Biochemist: An arginine on a loop of this target faces three aspartates of the starting antibody Fv. The target is mAFB alternative from Neisseria, possibly just one domain: MSLTVDGEMAGGNRPPKSITSNSKADASTQPSLQAQLIGEQISSGHAYNKHVIRQQEFTDLNINSPADFARHIENIVSHPTNMKELPRGRTAYWDDKTGTIVIRDKNSDDGGTAFRPTSGKKYYDDL

The Fv starts as: VH: QVQLVESGGGLVKPGGSLRLSCVSSGFLIIFHDMSWVRQAPGGGLEWVANIRPDNDYKYYVDSVKGRFTSSRDNTKNSLFLQLNSLRAEDTGIYYCTRDAHSFDNWGQGTLVTVSS VL: DVVLTQSPLSLPVILGQPASISCRSSQSLVTSKGVTFLNWFQQRPGQSPRRLIYKLSKRSSGVPERFSGSGSGTDFTLEISRVEAEDVGIYYCMQTKTTTDTFGQGTKVEIK

The two are predicted to dock like this:
């Protein structure tokens, strides 16, 4: 039995965060928006079905929807414990608090992946 | 100890097909980028394909796009490269590589010869 | 695609003497965080390639200290401080900054 979604991810589109005036955060708005878009892209790709649904890696964190997963990824990309550049235009973000790695791949169709490696931070360190 | 063993090379006519295999031991391929690199007669090396750990991302050199397909079978710890619509310029030794920080382990290679 | 140009393409060497190989990139291989994705490989006669250097200057496990890599964003050098007989073979630079990995043409090192 396959849990793979066809050409469109379940969970649909999310509305943009606040579209009202943004006078207090304008100096850092581009990085915050970038993290939100990364989270939405990865959550709407393969990683949700593989790591949240099939492998049930995130049940203890109350991540039960693509929207929850997108927000989790956004938070990590915005405030990683560690980050480093990988070959071929990728970036790894590590979060100690949840043991989550986010690998952004801006050259892939769905923007990368996010999961909780069983070896923990050693997986990130070995990258 | 990491080992990579390629097979499936041979002599084939232009337009033909081959399926290359790479059996891995000493590590689990599911957790690593894996690549194919080929070496033409006379020496030059060319990266051909990369497959990401999650098996959802595949990248190819332009000259083989649409003709070659990489895949993996995690239950056999094996990597595959399907070569279709082969041309004379595809002739070479094909290496399977583990791609942790730029091809840190290489197999012995399998020879593909495309000739009338 | 990133073009890597090695020089020389043929390098006769004398045992016990230093040798160096240059690699020039058509694009900078340095990322915004200062990582340089330039690598060096050695292929001895009859063998598969073996990685010598990655990330500009890091030696792979088991590679003798006589091998060192250095360079800038576009100009790179592999040095052998004292050539040994087992160093004969073909040396390739290679970049992994972009999704299309590319190699230099190779430099054949042989004993005079």

Structural biologist: All structures and binding effects here are computed, not measured. Numbering runs sequentially along each chain. Binder residues are marked heavy or light; the rest, like that arginine, Arg88, are the target's. Each step is compared with the template, the best design so far.

Biochemist: Heavy Tyr57 rests against Ser108, while heavy Asp99 and light Asp101 pair with Arg88. Does swapping them to Leu, Tyr and Gln, respectively, improve or worsen binding?

Structural biologist: Worsens it greatly, by prediction. No reliable pose emerges, but removing two charge partners of Arg88 is a plausible cause.

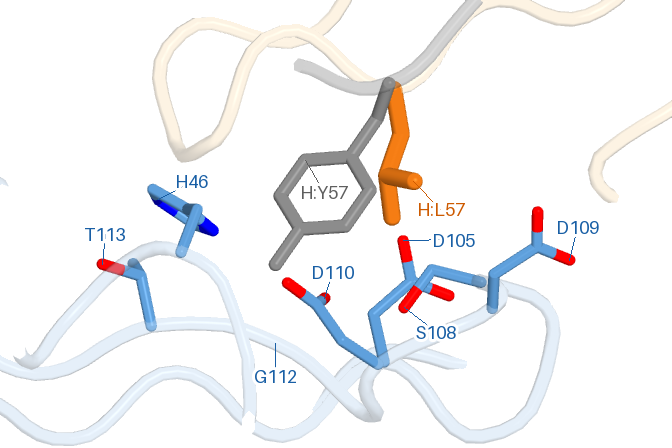
Heavy Tyr57 to Leu, overlaid on the earlier pose near Ser108, with old side chain gray, new orange and target blue. Here and below, any dashes link polar atoms that lie close in one sampled model; the text goes by what most predictions agree on, which may be fewer bonds.

Biochemist: Heavy Phe31 grazes Tyr123, light Lys97 grazes Arg88, and light Asp101 pairs with it. Does changing them to Ile, Asp and Gly favour binding?

Structural biologist: Strongly disfavours it in the model. Heavy Ile31 meets Tyr123, but Arg88 loses its salt bridges to light Asp101 and heavy Asp33, probably the greater effect.

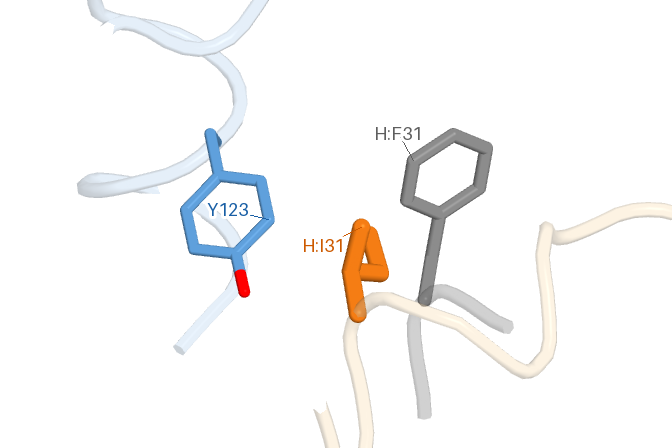
Heavy Phe31 to Ile beside Tyr123.

Biochemist: Suppose heavy Phe31 became Tyr, and light Thr96, bonded backbone to backbone with Arg88, became Ser. A poorer binder?

Structural biologist: No, predicted about as good, so the template stays. Heavy Tyr31 lies against Phe115 and Tyr123, and serine keeps the backbone bond, which needs no particular side chain.

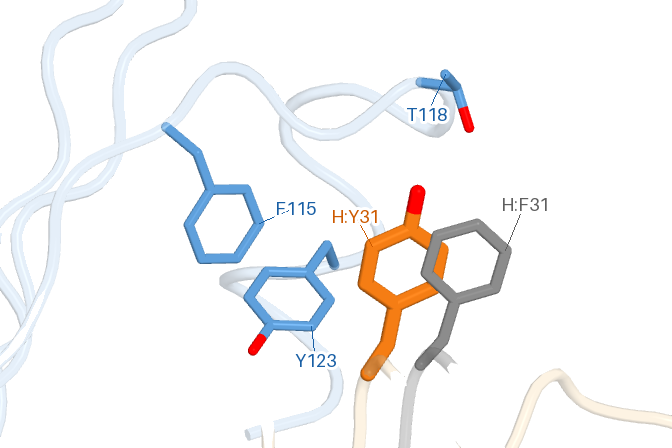
Heavy Phe31 to Tyr near Phe115 and Tyr123.

Biochemist: Light Phe37 covers Glu85 through Pro87; heavy Phe103 and light Lys97 skim Arg88. Would swaps to Trp, Pro and His raise or lower binding?

Structural biologist: Lower it sharply, the prediction says, with no dependable pose. Proline might distort heavy CDR3, but no swap is isolated.

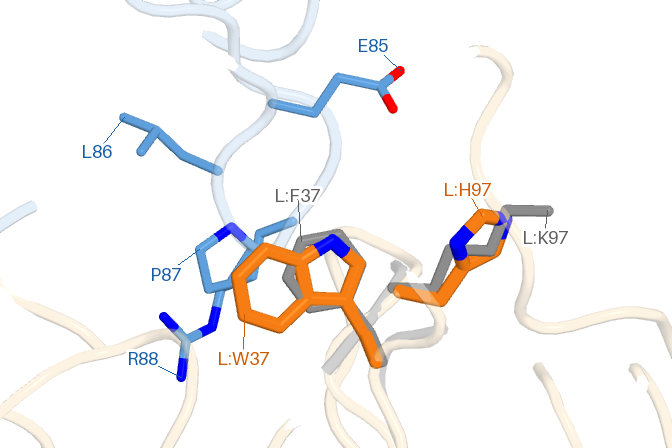
Light Phe37 to Trp and Lys97 to His, overlaid on the earlier pose near Glu85 and Arg88.

Biochemist: Heavy Ile30 has no steady partner, heavy Tyr57 meets Ser108, and heavy His101 bonds to Leu127's backbone. What would you expect from Asp, Ile and Asn there?

Structural biologist: Expect stronger binding, probably; this becomes the template. Heavy Asp30 gains a salt bridge to Lys50, which seems to outweigh looser contact at the other two positions.

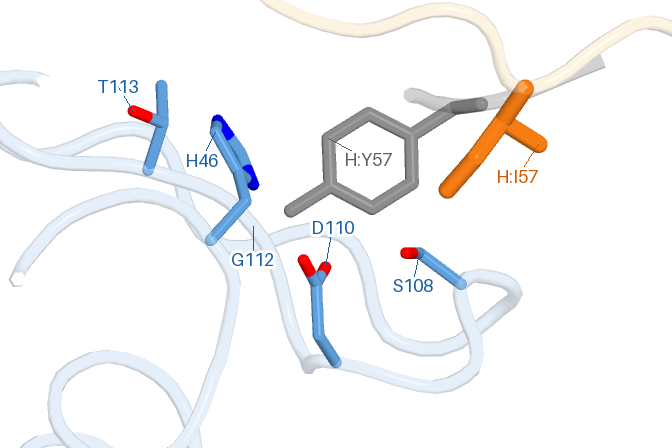
Heavy Tyr57 to Ile near Ser108.

Biochemist: Heavy Ile57 just reaches Ser108, and light Val35 just reaches Glu85. Do swaps to Asp and Ser improve or worsen binding?

Structural biologist: Improve it, by prediction, and both are kept. Each now hydrogen-bonds to its neighbour, suggesting these polar spots reward a bonding partner over a hydrocarbon.

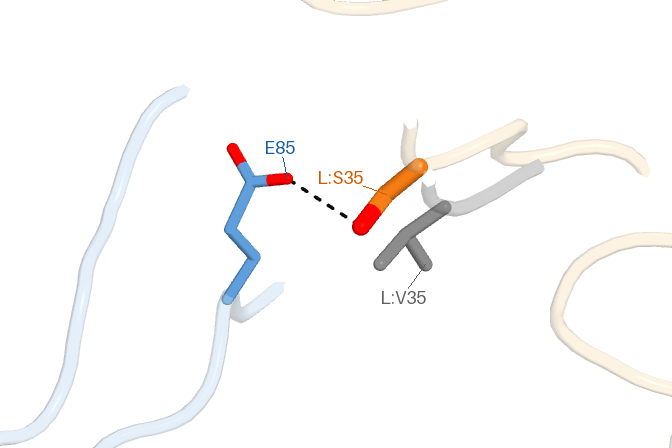
Light Val35 to Ser beside Glu85.

Biochemist: Light Thr96 sits against Pro87 and Arg88, and light Thr98 brushes Arg88. Does changing them to Gln and Asp favour binding or disfavour it?

Structural biologist: Neither, the model suggests, so the template stands. The backbone bond persists, and the added aspartate forms no salt bridge.

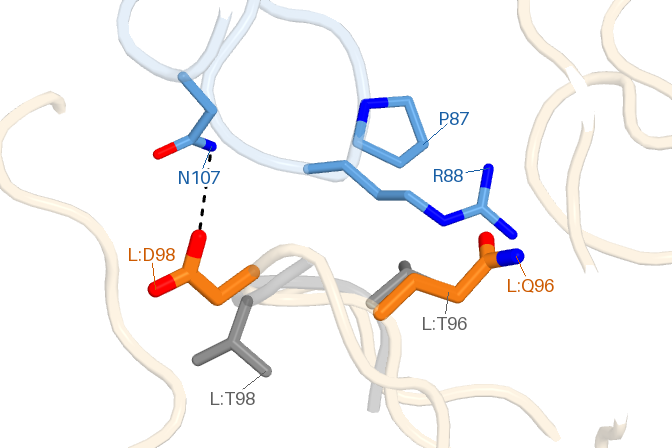
Light Thr96 to Gln and Thr98 to Asp near Pro87, Arg88 and Asn107.

Biochemist: Heavy Phe31 now contacts Phe115 and Tyr123, heavy His32 skims Tyr123 and Leu127, and light Phe37 covers Glu85 through Pro87. Suppose they became Tyr, Tyr and Trp. A poorer binder?

Structural biologist: No, a better one as computed, and all three carry forward. Heavy Tyr31 adds Pro117 and bonds to Thr118's backbone, heavy Tyr32 settles against Tyr123 and Leu127, and light Trp37 covers the same stretch. Fuller aromatic packing may explain it, though heavy Tyr31 brought no gain in its earlier pairing.

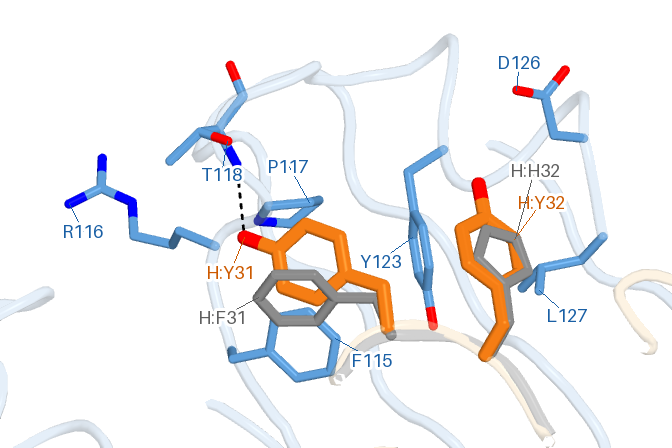
Heavy Phe31 and His32, each to Tyr, near Phe115, Tyr123 and Leu127.

Biochemist: Take heavy Tyr31, on that patch, to Leu; heavy Pro53, grazing Arg90, to His; and heavy Asn101, against Leu127, to Ser. Would that raise or lower predicted binding?

Structural biologist: Lower it, most likely. Histidine reaches Ile103 and serine bonds to Leu127, but leucine gives up Pro117 and Thr118, and heavy Asp33 loses its Arg88 bridge. Those losses may dominate.

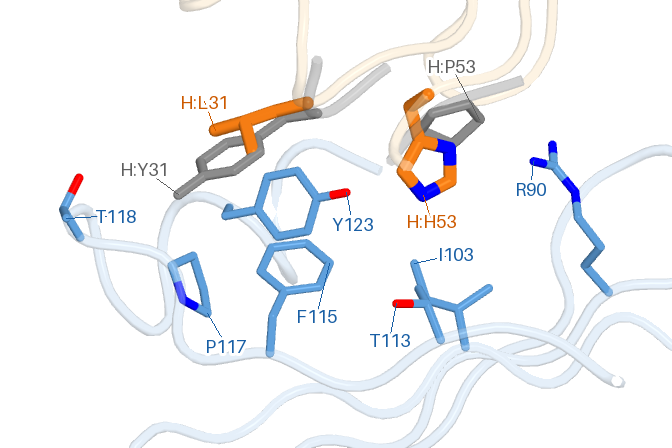
Heavy Tyr31 to Leu and Pro53 to His near Ile103, Phe115 and Tyr123.

Biochemist: Heavy Tyr32 lies on Tyr123 and Leu127, heavy Asp99 pairs with Arg88, and light Ser35 bonds to Glu85. What would you expect from Thr, Ser and Glu there?

Structural biologist: Expect much weaker binding. Threonine loses the packing, serine offers Arg88 only a backbone bond, and glutamate puts negative charge beside Glu85. Each could contribute.

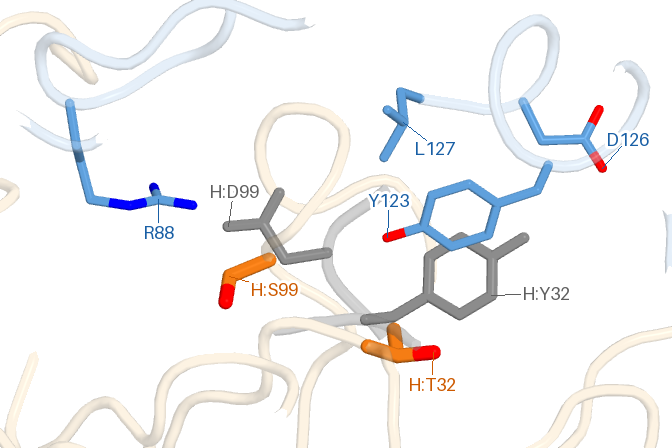
Heavy Tyr32 to Thr and Asp99 to Ser near Arg88, Tyr123 and Leu127.

Biochemist: Heavy Asp54 pairs with Lys50 and bonds to His46, His51 and Thr113. Heavy Tyr59 brushes Asn107, and heavy Ser102 brushes Pro87. Do swaps to His, Trp and Gly improve or worsen binding?

Structural biologist: Worsen it greatly, as modelled. Heavy His54 touches His46 and Thr113 but loses the salt bridge and side-chain hydrogen bonds. That is the likely cost, since the other two remain marginal.

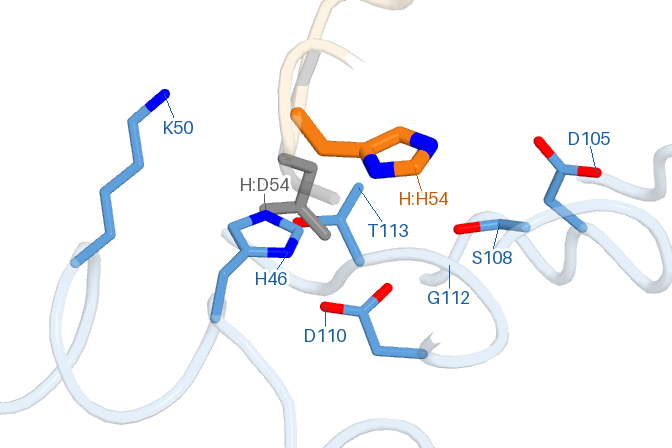
Heavy Asp54 to His near His46, Lys50 and Thr113.

Biochemist: Does sending that same heavy Asp54 to Pro favour binding, along with heavy Tyr31, bonded to Thr118, to Phe and light Lys33, touching Glu85 and Thr91, to Glu?

Structural biologist: It strongly disfavours predicted binding. No pose is trustworthy, so lost hydrogen bonds and repulsion from Glu85 are only guesses.

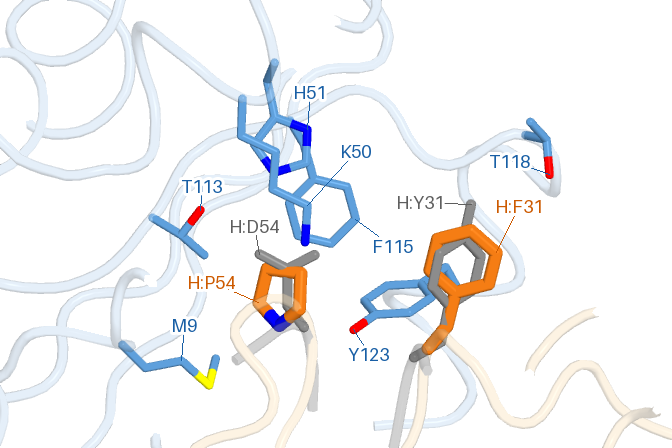
Heavy Asp54 to Pro and Tyr31 to Phe near Lys50, Phe115 and Thr118.

Biochemist: Suppose heavy Pro53, hardly touching Arg90, became Ile, and light Ser60, without steady contact, became Asp. A poorer binder?

Structural biologist: No, a better one by prediction, and the new template. Heavy Ile53 nestles against Ile103 and Phe115, a hydrophobic match that may explain the gain. Light Asp60 still has no partner, though it could contribute.

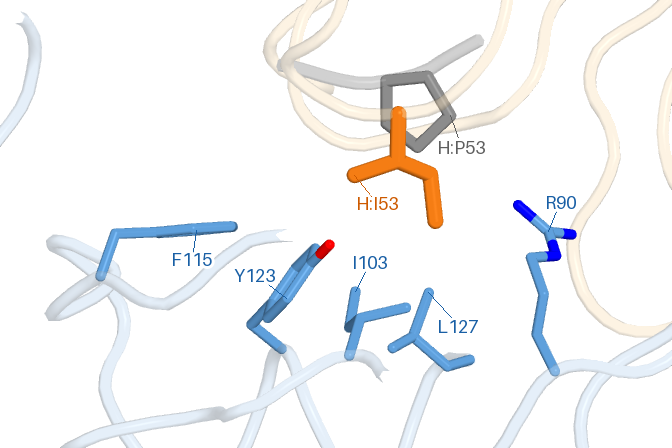
Heavy Pro53 to Ile near Ile103 and Phe115.

Biochemist: Heavy Asn50 grazes Arg88, and light Asp101 pairs with it. Would swaps to Asp and Lys be expected to raise or lower binding?

Structural biologist: Lower it, most likely. Heavy Asp50 makes no steady contact, and lysine sets a positive charge beside Arg88. New hydrogen bonds from heavy Asn101 to Arg88 and Arg90 apparently cannot compensate.

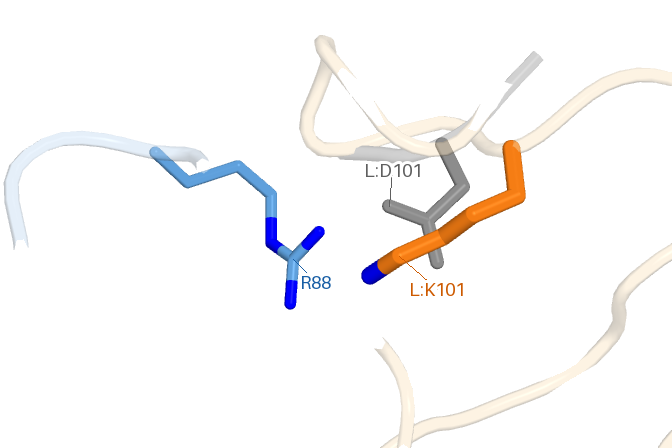
Light Asp101 to Lys beside Arg88.

Biochemist: Heavy Ile53 meets Ile103 and Phe115, heavy Asp54 holds its network around Lys50, and heavy Phe103 skims Arg88. What would you expect from Asp, Gly and Met there?

Structural biologist: Expect far weaker binding. All three make little or no contact. Moving the acid one position along seems to sacrifice both the hydrophobic packing and the polar network.

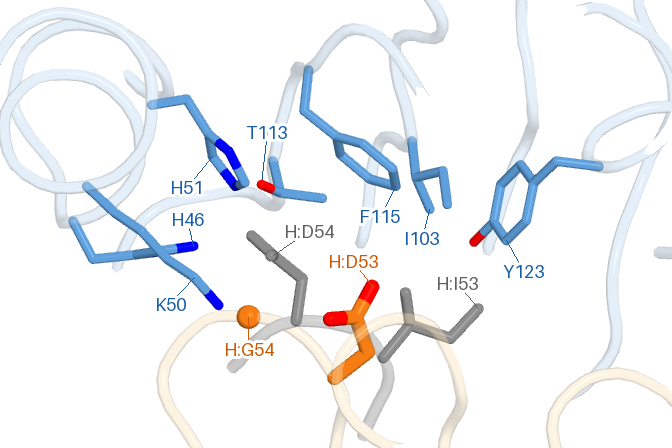
Heavy Asp54 to Gly and Ile53 to Asp near Lys50, Ile103 and Phe115.

Biochemist: Take heavy Asp54, in that network, to Trp; heavy Asn55, against His46, to Gln; and light Trp37, over Glu85 through Pro87, to Tyr. Does that improve or worsen binding?

Structural biologist: Worsens it greatly, in the prediction. Heavy Trp54 packs widely, heavy Gln55 bonds to Asp110, and light Tyr37 bonds to the target's backbone. Yet the Lys50 bridge is gone, and bulk apparently cannot replace a well-placed carboxylate.

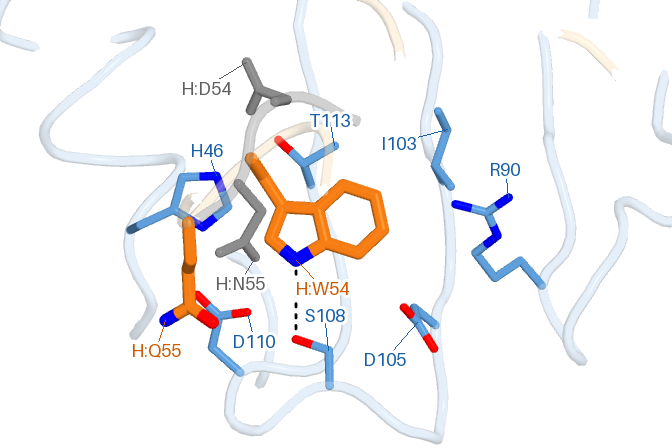
Heavy Asp54 to Trp and Asn55 to Gln near His46, Ile103 and Asp110.

Biochemist: Which design comes out best?

Structural biologist: The template that gains heavy Ile53 and light Asp60. It also carries heavy Asp30, Tyr31, Tyr32, Asp57 and Asn101, and light Ser35 and Trp37. Its interface is confidently modelled, and its predicted binding is far better than the start's: VH: QVQLVESGGGLVKPGGSLRLSCVSSGFLIDYYDMSWVRQAPGGGLEWVANIRIDNDDKYYVDSVKGRFTSSRDNTKNSLFLQLNSLRAEDTGIYYCTRDANSFDNWGQGTLVTVSS VL: DVVLTQSPLSLPVILGQPASISCRSSQSLVTSKGSTWLNWFQQRPGQSPRRLIYKLSKRDSGVPERFSGSGSGTDFTLEISRVEAEDVGIYYCMQTKTTTDTFGQGTKVEIK

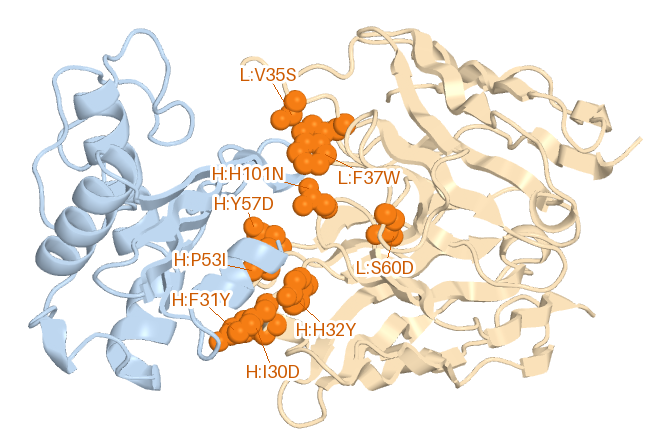
The final complex, target pale blue and binder pale orange, with changed side chains as orange spheres.

Biochemist: So what does this target want?

Structural biologist: The predictions favour aspartates at heavy 33, heavy 99 and light 101 around Arg88, and at heavy 30 and 54 by Lys50. They favour aromatics at heavy 31 and 32 against Tyr123, a hydrophobic side chain at heavy 53, and small hydrogen-bonding ones at heavy 57 and light 35. Because swaps come in groups, individual credit remains an inference. Avoid placing like charges beside Arg88 or Glu85, and keep heavy Asp54, heavy Asp99 and light Asp101: every step replacing one is predicted to weaken binding, even when new contacts appear.